Designing an antibody against a glucoamylase starch-binding domain

The target is the CBM20 starch-binding domain of Aspergillus oryzae glucoamylase.

Target sequence: CQVPTTVSVTFAVKATTVYGESIKIVGSISQLGSWNPSSATALNADSYTTDNPLWTGTINLPAGQSFEYKFIRVQNGAVTWESDPNRKYTVPSTCGVKSAVQSDVWR

Starting antibody Fv: VH: EVQLVQSGAEVKKPGESLKISCKGSGYTFTKYFIGWVRQMPGKGLEWMGIINVSKSITRYSPSFQGQVTISADKSITTAYLQWSSLKASDTAMYYCARARHRKPFEYWGQGTLVTVSS VL: DIVMTQTPLSSPVTLGQPASISCRSSQSLVYNGSKTLLSWLQQRPGQPPRLLIYDVSNRASGVPDRFSGSGAGTDFTLKISRVEAEDVGVYYCMQILGSPLTFGGGTKVEIK

Structure prediction before any mutation:
């Protein structure tokens, strides 16, 4: 049983938005834009309902990688950061674990 | 089947108040946004605003901010558009429409004709 | 505001012949490099608007395959391959990328 070199990580955040706003994830690693909102990864609203405002996105990341991240809310170029502190995550490095889900609520 | 049924036509005088309704059925009301669109006689479509019916969070077009109030009562699956003081220029057809976030208006009501004249 | 400009204002066509409607936005409608948030609505005489096309080229449920959409960025086209009597009405493009949501001025398709 091998530890995968990369893990498919799904970030899921509940964030109520006004119609037309978007949620992005931004973080300390290059895959999350190195804290630059212009390079942040967009989450999709395919599962969003007004009673369960779920935003999701899947990113392949090296197993065992640790990083910090935050969600941002964007409309018409205006960026609103979620409150401090930064969130922390370590990608699993476990035998046979090829995917993971990180669930959050906008704060 | 998904339906949005609007209240009937209205004939009003300037200065009167009015609240028109849009009742949703055939779906889970609290999962969707309800938007309102105005069409003045012989003219195109204008977006007025939209409401998150689950949270009662509303976004208005700047042209309509302060001119109308959009609200909803989720217990009876109904959205509302209301004026406190109608003007003759409010004479138009008003449509409600349903959408998911970042999705187009897929289902539309039949329209409510509002006529404002002295 | 994102301005949506449609041409022509009126498109008289012969039954069975194609019609083509153009819509231009003042800004790109591309969302996150993957989706383009442009829709087309049909409004038959005396009826509410009906969604025809979303995301530039996807037909809504129940829309005949004679309707097709294309385009990218700021320039979009709706085509009706063979116009039928029931296609008479006004067609609107609509964007949902920016706030406020905006519509084109409409194109009237009529049988000549």
């Amino acid at each position: 049983c091998q530890v995968p070199t990369t893990v498919s990580v799904t970030f899921a955040v509940k964030a109520t938005t006004v119609y037309g706003e978007s949620i992005k994830i931004v973080g300390s690693i290059s895959q999350l834009g190195s804290w630059n909102p212009s390079s942040a990864t967009a989450l999709n609203a395919d599962s969003y309902t007004t009673d369960n405002p779920l935003w999701t996105g899947t990113i392949n990341l090296p197993a065992g990688q640790s990083f910090e991240y935050k969600f941002i809310r964007v409309q018409n170029g205006a960026v609103t950061w979620e409150s401090d502190p930064n969130r922390k995550y370590t990608v699993p490095s476990t035998c046979g674990v090829k995917s993971a889900v990180q669930s959050d609520v906008w704060r | 089947e998904v339906q949005l049924v609007q209240s009937g036509a209205e004939v009003k005088k300037p200065g009167e108040s009015l609240k028109i309704s849009c009742k949703g059925s055939g779906y889970t009301f609290t999962k969707y946004f309800i938007g309102w669109v105005r069409q003045m006689p012989g003219k195109g479509l204008e977006w007025m605003g939209i409401i998150n019916v689950s949270k009662s969070i509303t976004r208005y077009s700047p042209s309509f901010q302060g001119q109308v109030t959009i609200s909803a009562d989720k217990s009876i699956t109904t959205a509302y558009l209301q004026w406190s003081s109608l003007k003759a220029s409010d004479t138009a057809m008003y449509y409600c429409a349903r959408a998911r976030h970042r999705k187009p208006f897929e289902y539309w009501g039949q329209g409510t004709l509002v006529t404002v004249s002295s | 505001d994102i301005v949506m400009t449609q041409t022509p204002l009126s498109s008289p066509v012969t039954l069975g012949q194609p019609a083509s409607i153009s819509c231009r936005s003042s800004q790109s409608l591309v969302y996150n490099g993957s989706k383009t948030l442009l829709s087309w609505l049909q409004q038959r005489p005396g009826q509410p608007p009906r969604l025809l096309i979303y995301d530039v080229s996807n037909r809504a449920s129940g829309v005949p395959d004679r309707f097709s959409g294309s385009g990218a960025g700021t320039d979009f086209t709706l085509k009706i391959s063979r116009v039928e009597a029931e296609d008479v009405g006004v067609y609107y493009c609509m964007q949902i990328l920016g706030s406020p949501l905006t519509f084109g001025g409409g194109t009237k398709v009529e049988i000549k």

The site consists mostly of loops, spanning Thr16 to Ile23 and Ala42 to Asp51, with Trp55, Gln75 and Asn76. Target residues carry no prefix, while H: and L: mark the antibody's heavy and light chains, each numbered sequentially. All structures and binding outcomes here are computer predictions, not measurements. Each candidate is built on and compared with the template, the best design so far.

1. With lysine in place of both H:Ser54 and H:Arg100, is predicted binding stronger or weaker? Result: weaker. The serine's hydrogen bond to the Thr50 backbone disappears, as does the arginine's to the Tyr48 backbone, and H:Thr30 stops bonding to Asp51. A looser hold on this loop may be responsible.

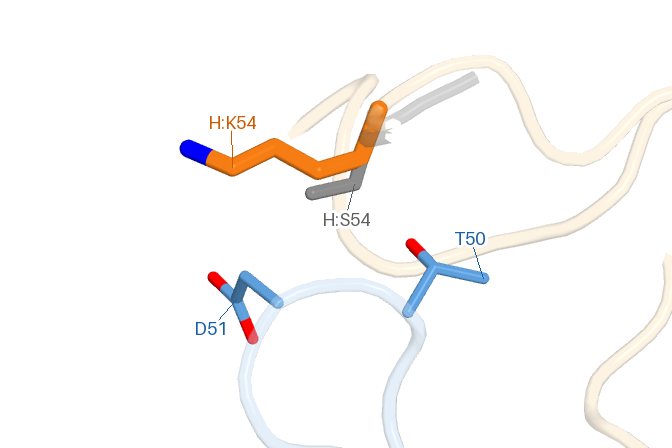
Lysine (orange) in place of H:Ser54 (gray), with target Thr50 and Asp51 (blue). Here and below, any dashes link polar atoms that lie close in one sampled model; the description keeps to bonds found in a majority of the models.

2. What do lysine in place of H:Arg102 and aspartate in place of L:Asn32 do to predicted affinity? Result: nothing meaningful. Lysine keeps the bond to the Glu21 backbone, trades Gly20 for Ser22, and rests against Ala45 and Trp55, so gains may offset losses. Aspartate, like asparagine, only grazes Ala42.

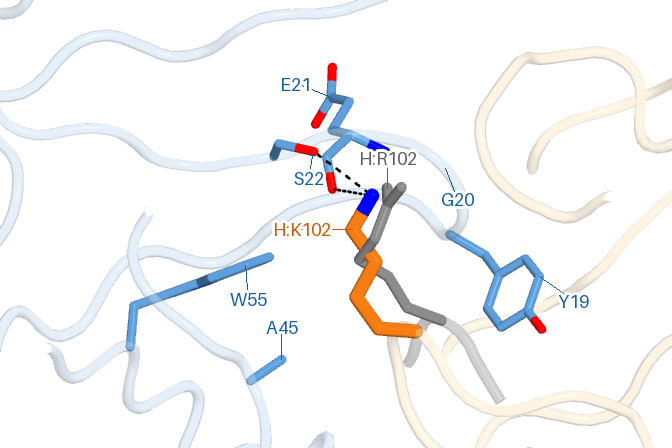
Lysine in place of H:Arg102, with Gly20, Glu21 and Ser22.

3. Is serine in place of H:Arg102, with isoleucine in place of L:Asn32, worth pursuing? Result: not for binding, which is predicted to be unchanged. The short serine gives up arginine's bonds to the Gly20 and Glu21 backbone. New packing, including isoleucine against Ala42, may compensate.

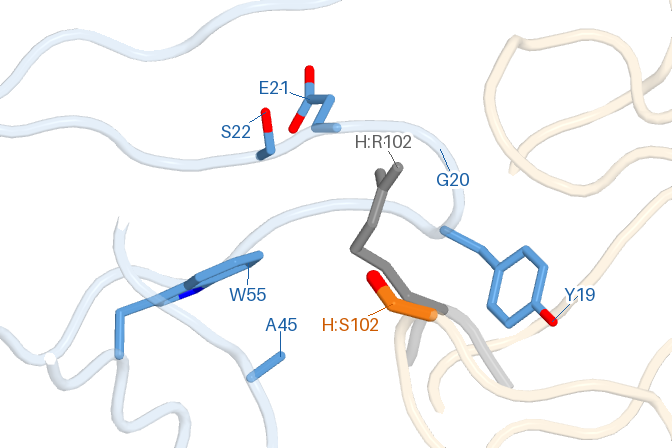
Serine in place of H:Arg102, with Gly20, Glu21 and Trp55.

4. Would you expect less or more avid binding with glutamine in place of H:Arg102 and aspartate in place of L:Asn32? Result: more avid, as modelled. Glutamine exchanges the Gly20 and Glu21 bonds for packing against Ala45 and Trp55, while aspartate still skims Ala42. Candidate 2 differs only in having lysine here, so glutamine makes the difference, perhaps because this nonpolar patch prefers an uncharged side chain long enough to reach it. This becomes the template.

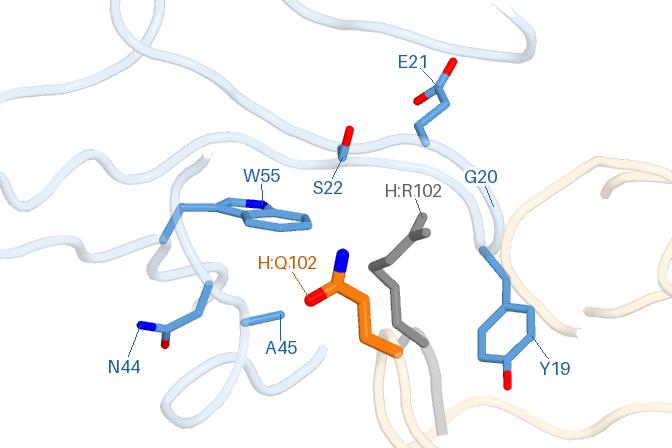
Glutamine in place of H:Arg102, with Ala45 and Trp55.

5. Do arginine in place of H:Ser54 and isoleucine in place of L:Tyr31 make a stronger or weaker predicted binder? Result: weaker. Arginine touches Thr50 and Asp51 as serine does. Isoleucine loses tyrosine's packing against Ser22 and Ala42 and its hydrogen bond to the Leu43 backbone, making it the likelier cause.

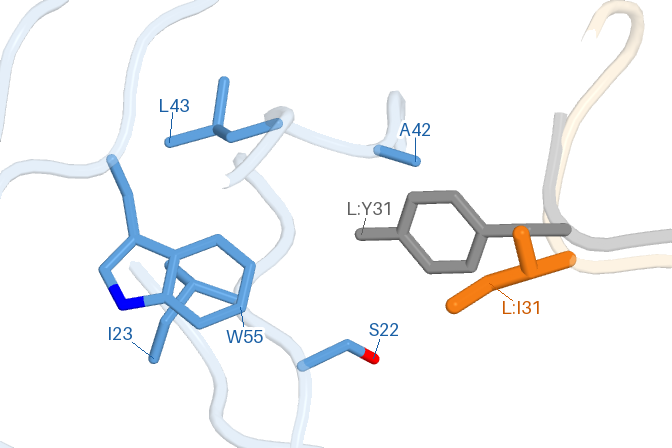
Isoleucine in place of L:Tyr31, with Ser22, Ala42 and Leu43.

6. What does asparagine in place of H:Ser54 do to computed affinity? Result: it holds steady. Asparagine, also small and polar, stays against Thr50 and Asp51. Its added hydrogen bond to the Thr50 backbone brings no evident benefit.

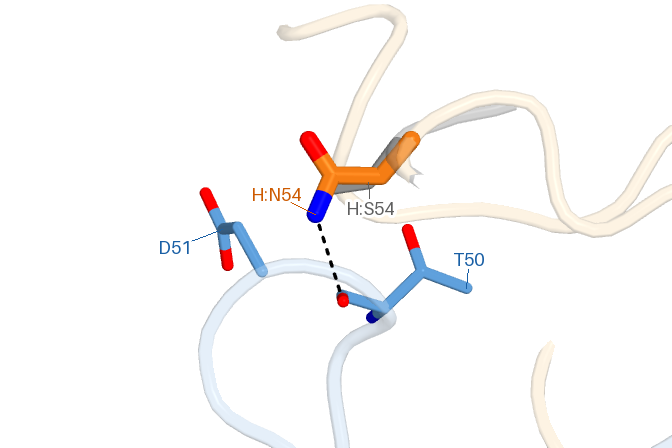
Asparagine in place of H:Ser54, with Thr50 and Asp51.

7. Is lysine in place of H:Arg100 worth pursuing on its own? Result: not for predicted binding, which is unchanged. Arginine's bond to the Asp46 backbone gives way to lysine's bond to the Tyr48 backbone. Either positive side chain seems to serve, suggesting that candidate 1 suffers from H:Lys54 or from the combination.

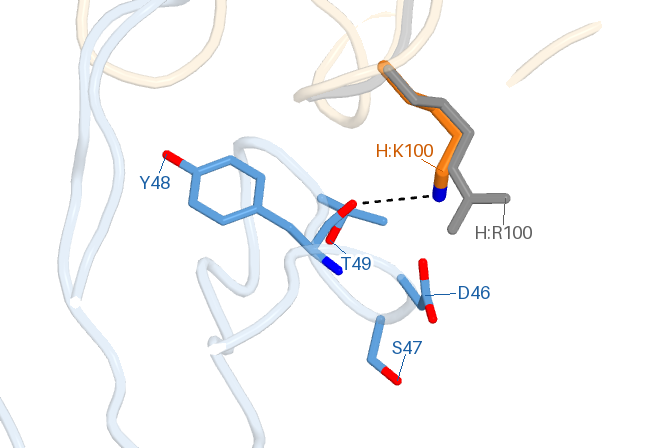
Lysine in place of H:Arg100, with Asp46 and Tyr48.

8. With glutamate in place of H:Phe33, is the antibody expected to bind less or more avidly? Result: about equally avidly. Glutamate retains contact with Tyr19 but loses the ring's packing against Tyr48 and Thr50. New hydrogen bonds from H:Lys55 to Thr16 and from H:His101 to the Thr17 backbone may make up for that.

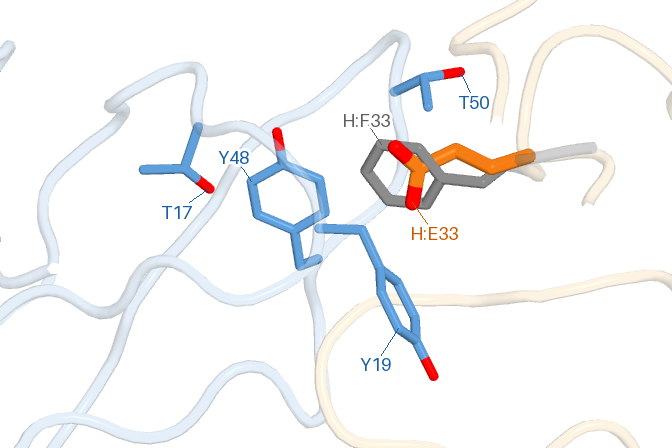
Glutamate in place of H:Phe33, with Tyr19, Tyr48 and Thr50.

9. Is modelled binding stronger or weaker with tyrosine in place of both H:Lys55 and H:Arg59? Result: weaker. H:Tyr55 lacks lysine's bond to the Thr50 backbone and merely brushes the target, while H:Tyr59 preserves contact with Val18. The lost bond, or reduced positive charge near Asp51, could account for the decline.

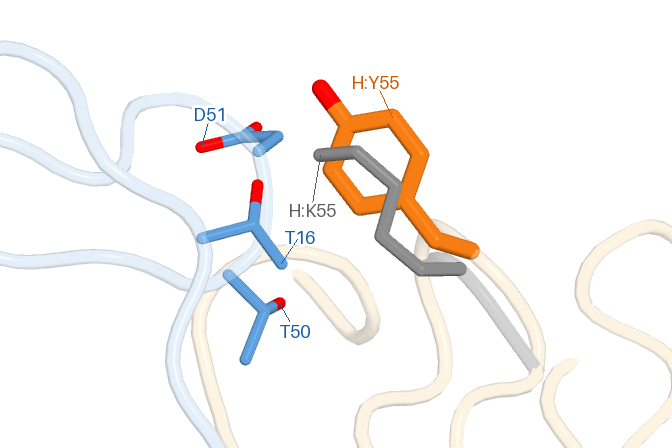
Tyrosine in place of H:Lys55, with Thr16, Thr50 and Asp51.

10. What does asparagine in place of L:Ser99 do to predicted affinity? Result: nothing meaningful. Both residues bond to Asn76 through their own backbone, which probably leaves the side chain little to contribute.

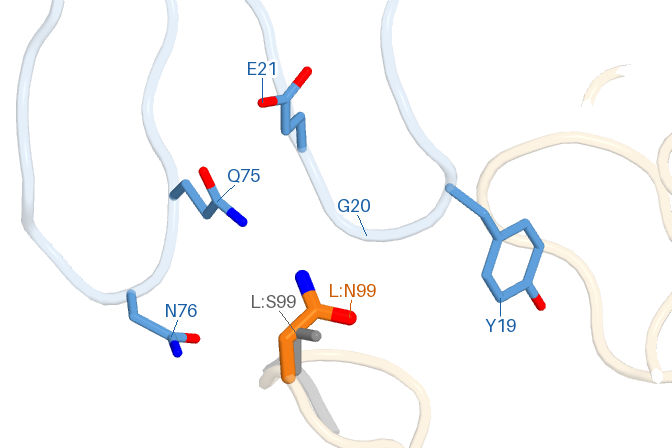
Asparagine in place of L:Ser99, with Gln75 and Asn76.

11. Is phenylalanine in place of L:Leu37, with isoleucine in place of L:Leu101, worth pursuing? Result: yes, it is predicted to bind better. Isoleucine meets Tyr19 as leucine does, and neither residue at L:37 steadily touches the target. The contacts do not explain the gain or show which substitution supplies it. Both enter the template.

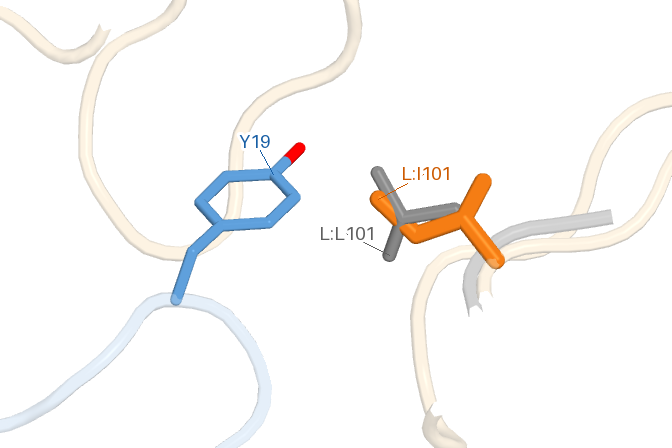
Isoleucine in place of L:Leu101, with Tyr19.

12. Can you tell whether threonine in place of H:Ser54 and tryptophan in place of H:His101 make predicted binding less or more avid? Result: less avid. Threonine adds a hydrogen bond to Thr50, and tryptophan extends histidine's contacts to Gly20 and Glu21. However, histidine's bond to the Val18 backbone goes, H:Phe33 leaves Tyr19, and H:Arg59 leaves Val18. The larger ring may unsettle its neighbours.

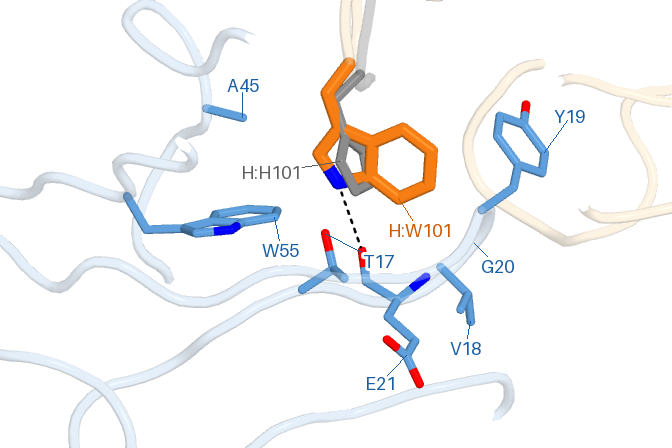
Tryptophan in place of H:His101, with Thr17, Val18, Tyr19 and Glu21.

13. Does aspartate in place of H:Glu106 give a stronger or weaker predicted binder? Result: slightly stronger. Neither residue has lasting contact with the target. H:Thr30 gains bonds to Thr50 and Asp51, while H:Lys31 and H:Tyr32 lose bonds to Thr50, so the effect is presumably indirect. This becomes the template.

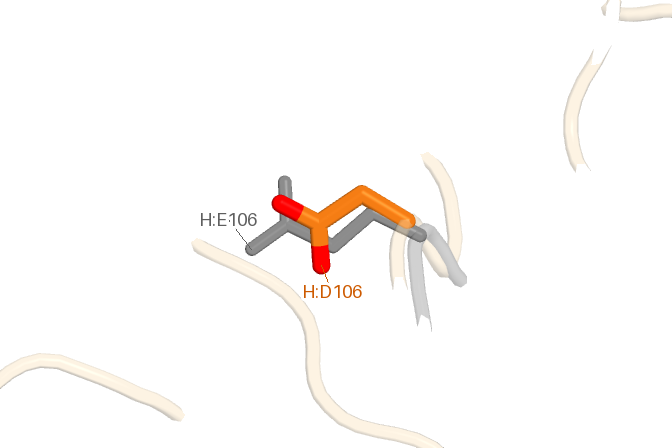
Aspartate in place of H:Glu106, with no target residue near enough to draw.

14. What does tyrosine in place of both H:Thr30 and H:His101 do to modelled affinity? Result: it lowers it. H:Tyr30 still touches Asp51 but loses threonine's hydrogen bonds to it. H:Tyr101 keeps histidine's contacts and adds a bond to the Glu21 backbone, though neighbouring H:Arg100 releases Asp46. Extra bulk at either position could be the cause.

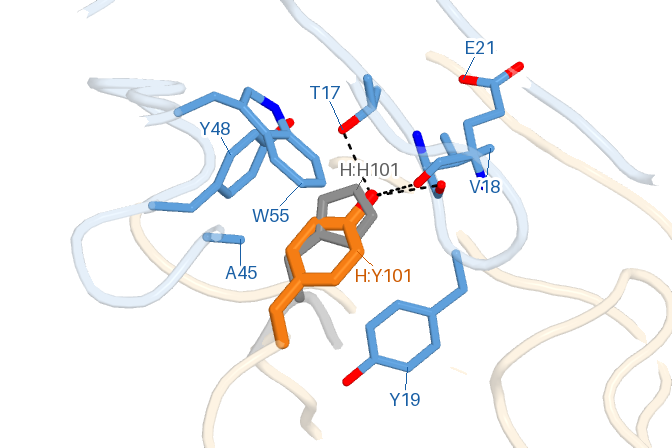
Tyrosine in place of H:His101, with Thr17, Tyr19, Glu21 and Tyr48.

15. Is leucine in place of H:Thr30, with asparagine in place of H:Arg100, worth pursuing? Result: no, it is predicted to bind far worse. Leucine has no hydroxyl to bond with Asp51. Asparagine bonds to Tyr19 through its own backbone but loses arginine's links to the Asp46 and Tyr48 backbone. Loosening the same target loop at separate points may explain the large drop.

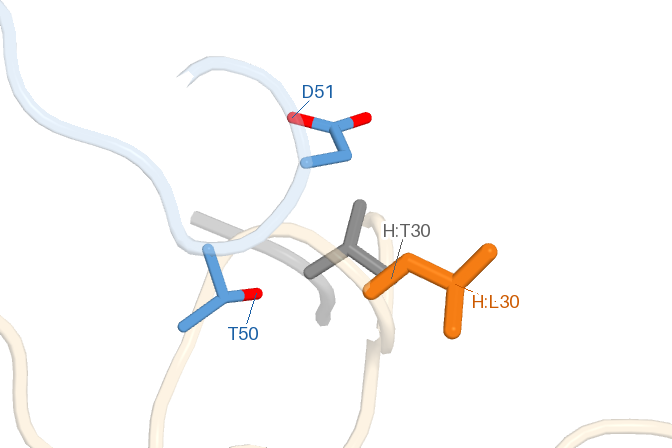
Leucine in place of H:Thr30, with Thr50 and Asp51.

16. Would you expect less or more avid binding with leucine in place of H:Lys55 and glutamate in place of H:Arg100? Result: less avid, by prediction. Leucine settles against Thr16, which lysine only grazes. Glutamate cannot donate arginine's hydrogen bonds to the Asp46 and Tyr48 backbone and may be repelled by this acidic loop, making it the likelier cause.

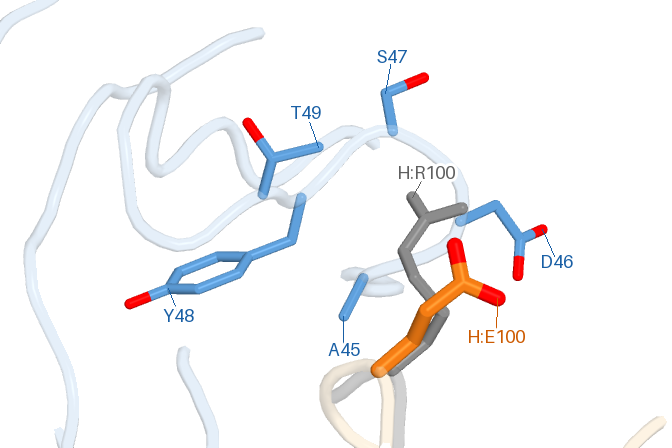
Glutamate in place of H:Arg100, with Asp46 and Tyr48.

17. With tyrosine in place of H:Phe33 and asparagine in place of L:Lys35, is computed binding stronger or weaker? Result: weaker. Tyrosine keeps most of the ring's packing and adds hydrogen bonds to Tyr48 and the Thr17 backbone. Asparagine forfeits the salt bridge to Asp46, a loss that may outweigh those additions.

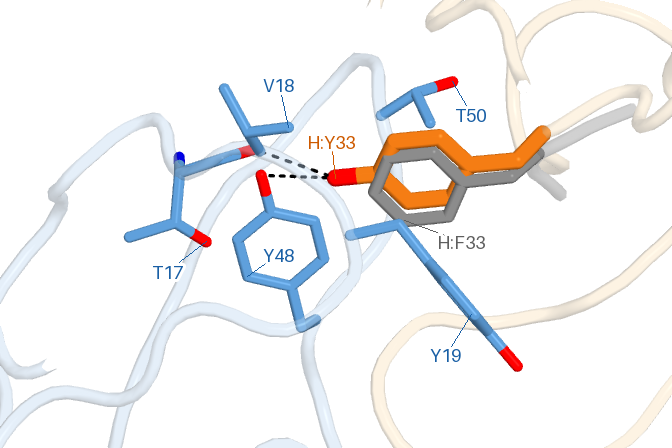
Tyrosine in place of H:Phe33, with Thr17, Tyr19 and Tyr48.

The best design is candidate 13, which has a confidently modelled interface and is predicted to bind far better than the start. It carries H:Gln102, H:Asp106, L:Asp32, L:Phe37 and L:Ile101.

Final sequence: VH: EVQLVQSGAEVKKPGESLKISCKGSGYTFTKYFIGWVRQMPGKGLEWMGIINVSKSITRYSPSFQGQVTISADKSITTAYLQWSSLKASDTAMYYCARARHQKPFDYWGQGTLVTVSS VL: DIVMTQTPLSSPVTLGQPASISCRSSQSLVYDGSKTFLSWLQQRPGQPPRLLIYDVSNRASGVPDRFSGSGAGTDFTLKISRVEAEDVGVYYCMQILGSPITFGGGTKVEIK

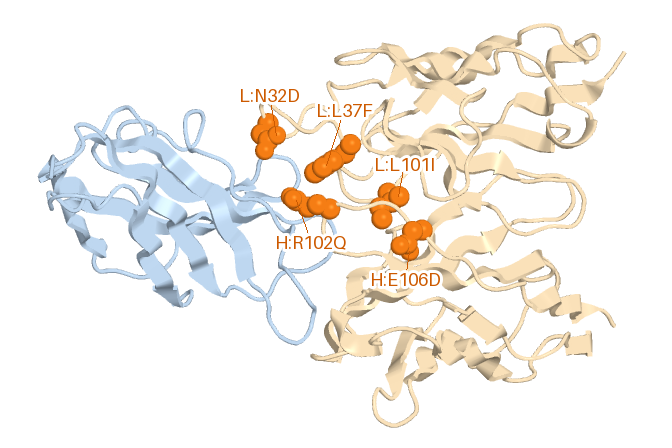
The final complex, with the target pale blue, the antibody pale orange and the substituted side chains as orange spheres.

The predictions favor a binder that surrounds Tyr19 with aromatic and nonpolar side chains and offers polar partners to the loop from Asp46 to Asp51. Best supported are glutamine at H:102, against Ala45 and Trp55, and a long, positive hydrogen-bond donor at H:100. Evidence from paired substitutions, which is less certain, favors threonine at H:30, a small polar residue at H:54, histidine at H:101, tyrosine at L:31 and lysine at L:35. L:Phe37 with L:Ile101 also helps, as does H:Asp106 slightly, while H:33 tolerates glutamate and L:99 asparagine.

The same paired evidence argues against bulkier rings at H:101, long basic residues at H:54, short or acidic residues at H:100, and tyrosines at H:55 and H:59 together. Above all, the predictions favor preserving the hold on the acidic loop, since extra contacts elsewhere do not reliably improve predicted binding.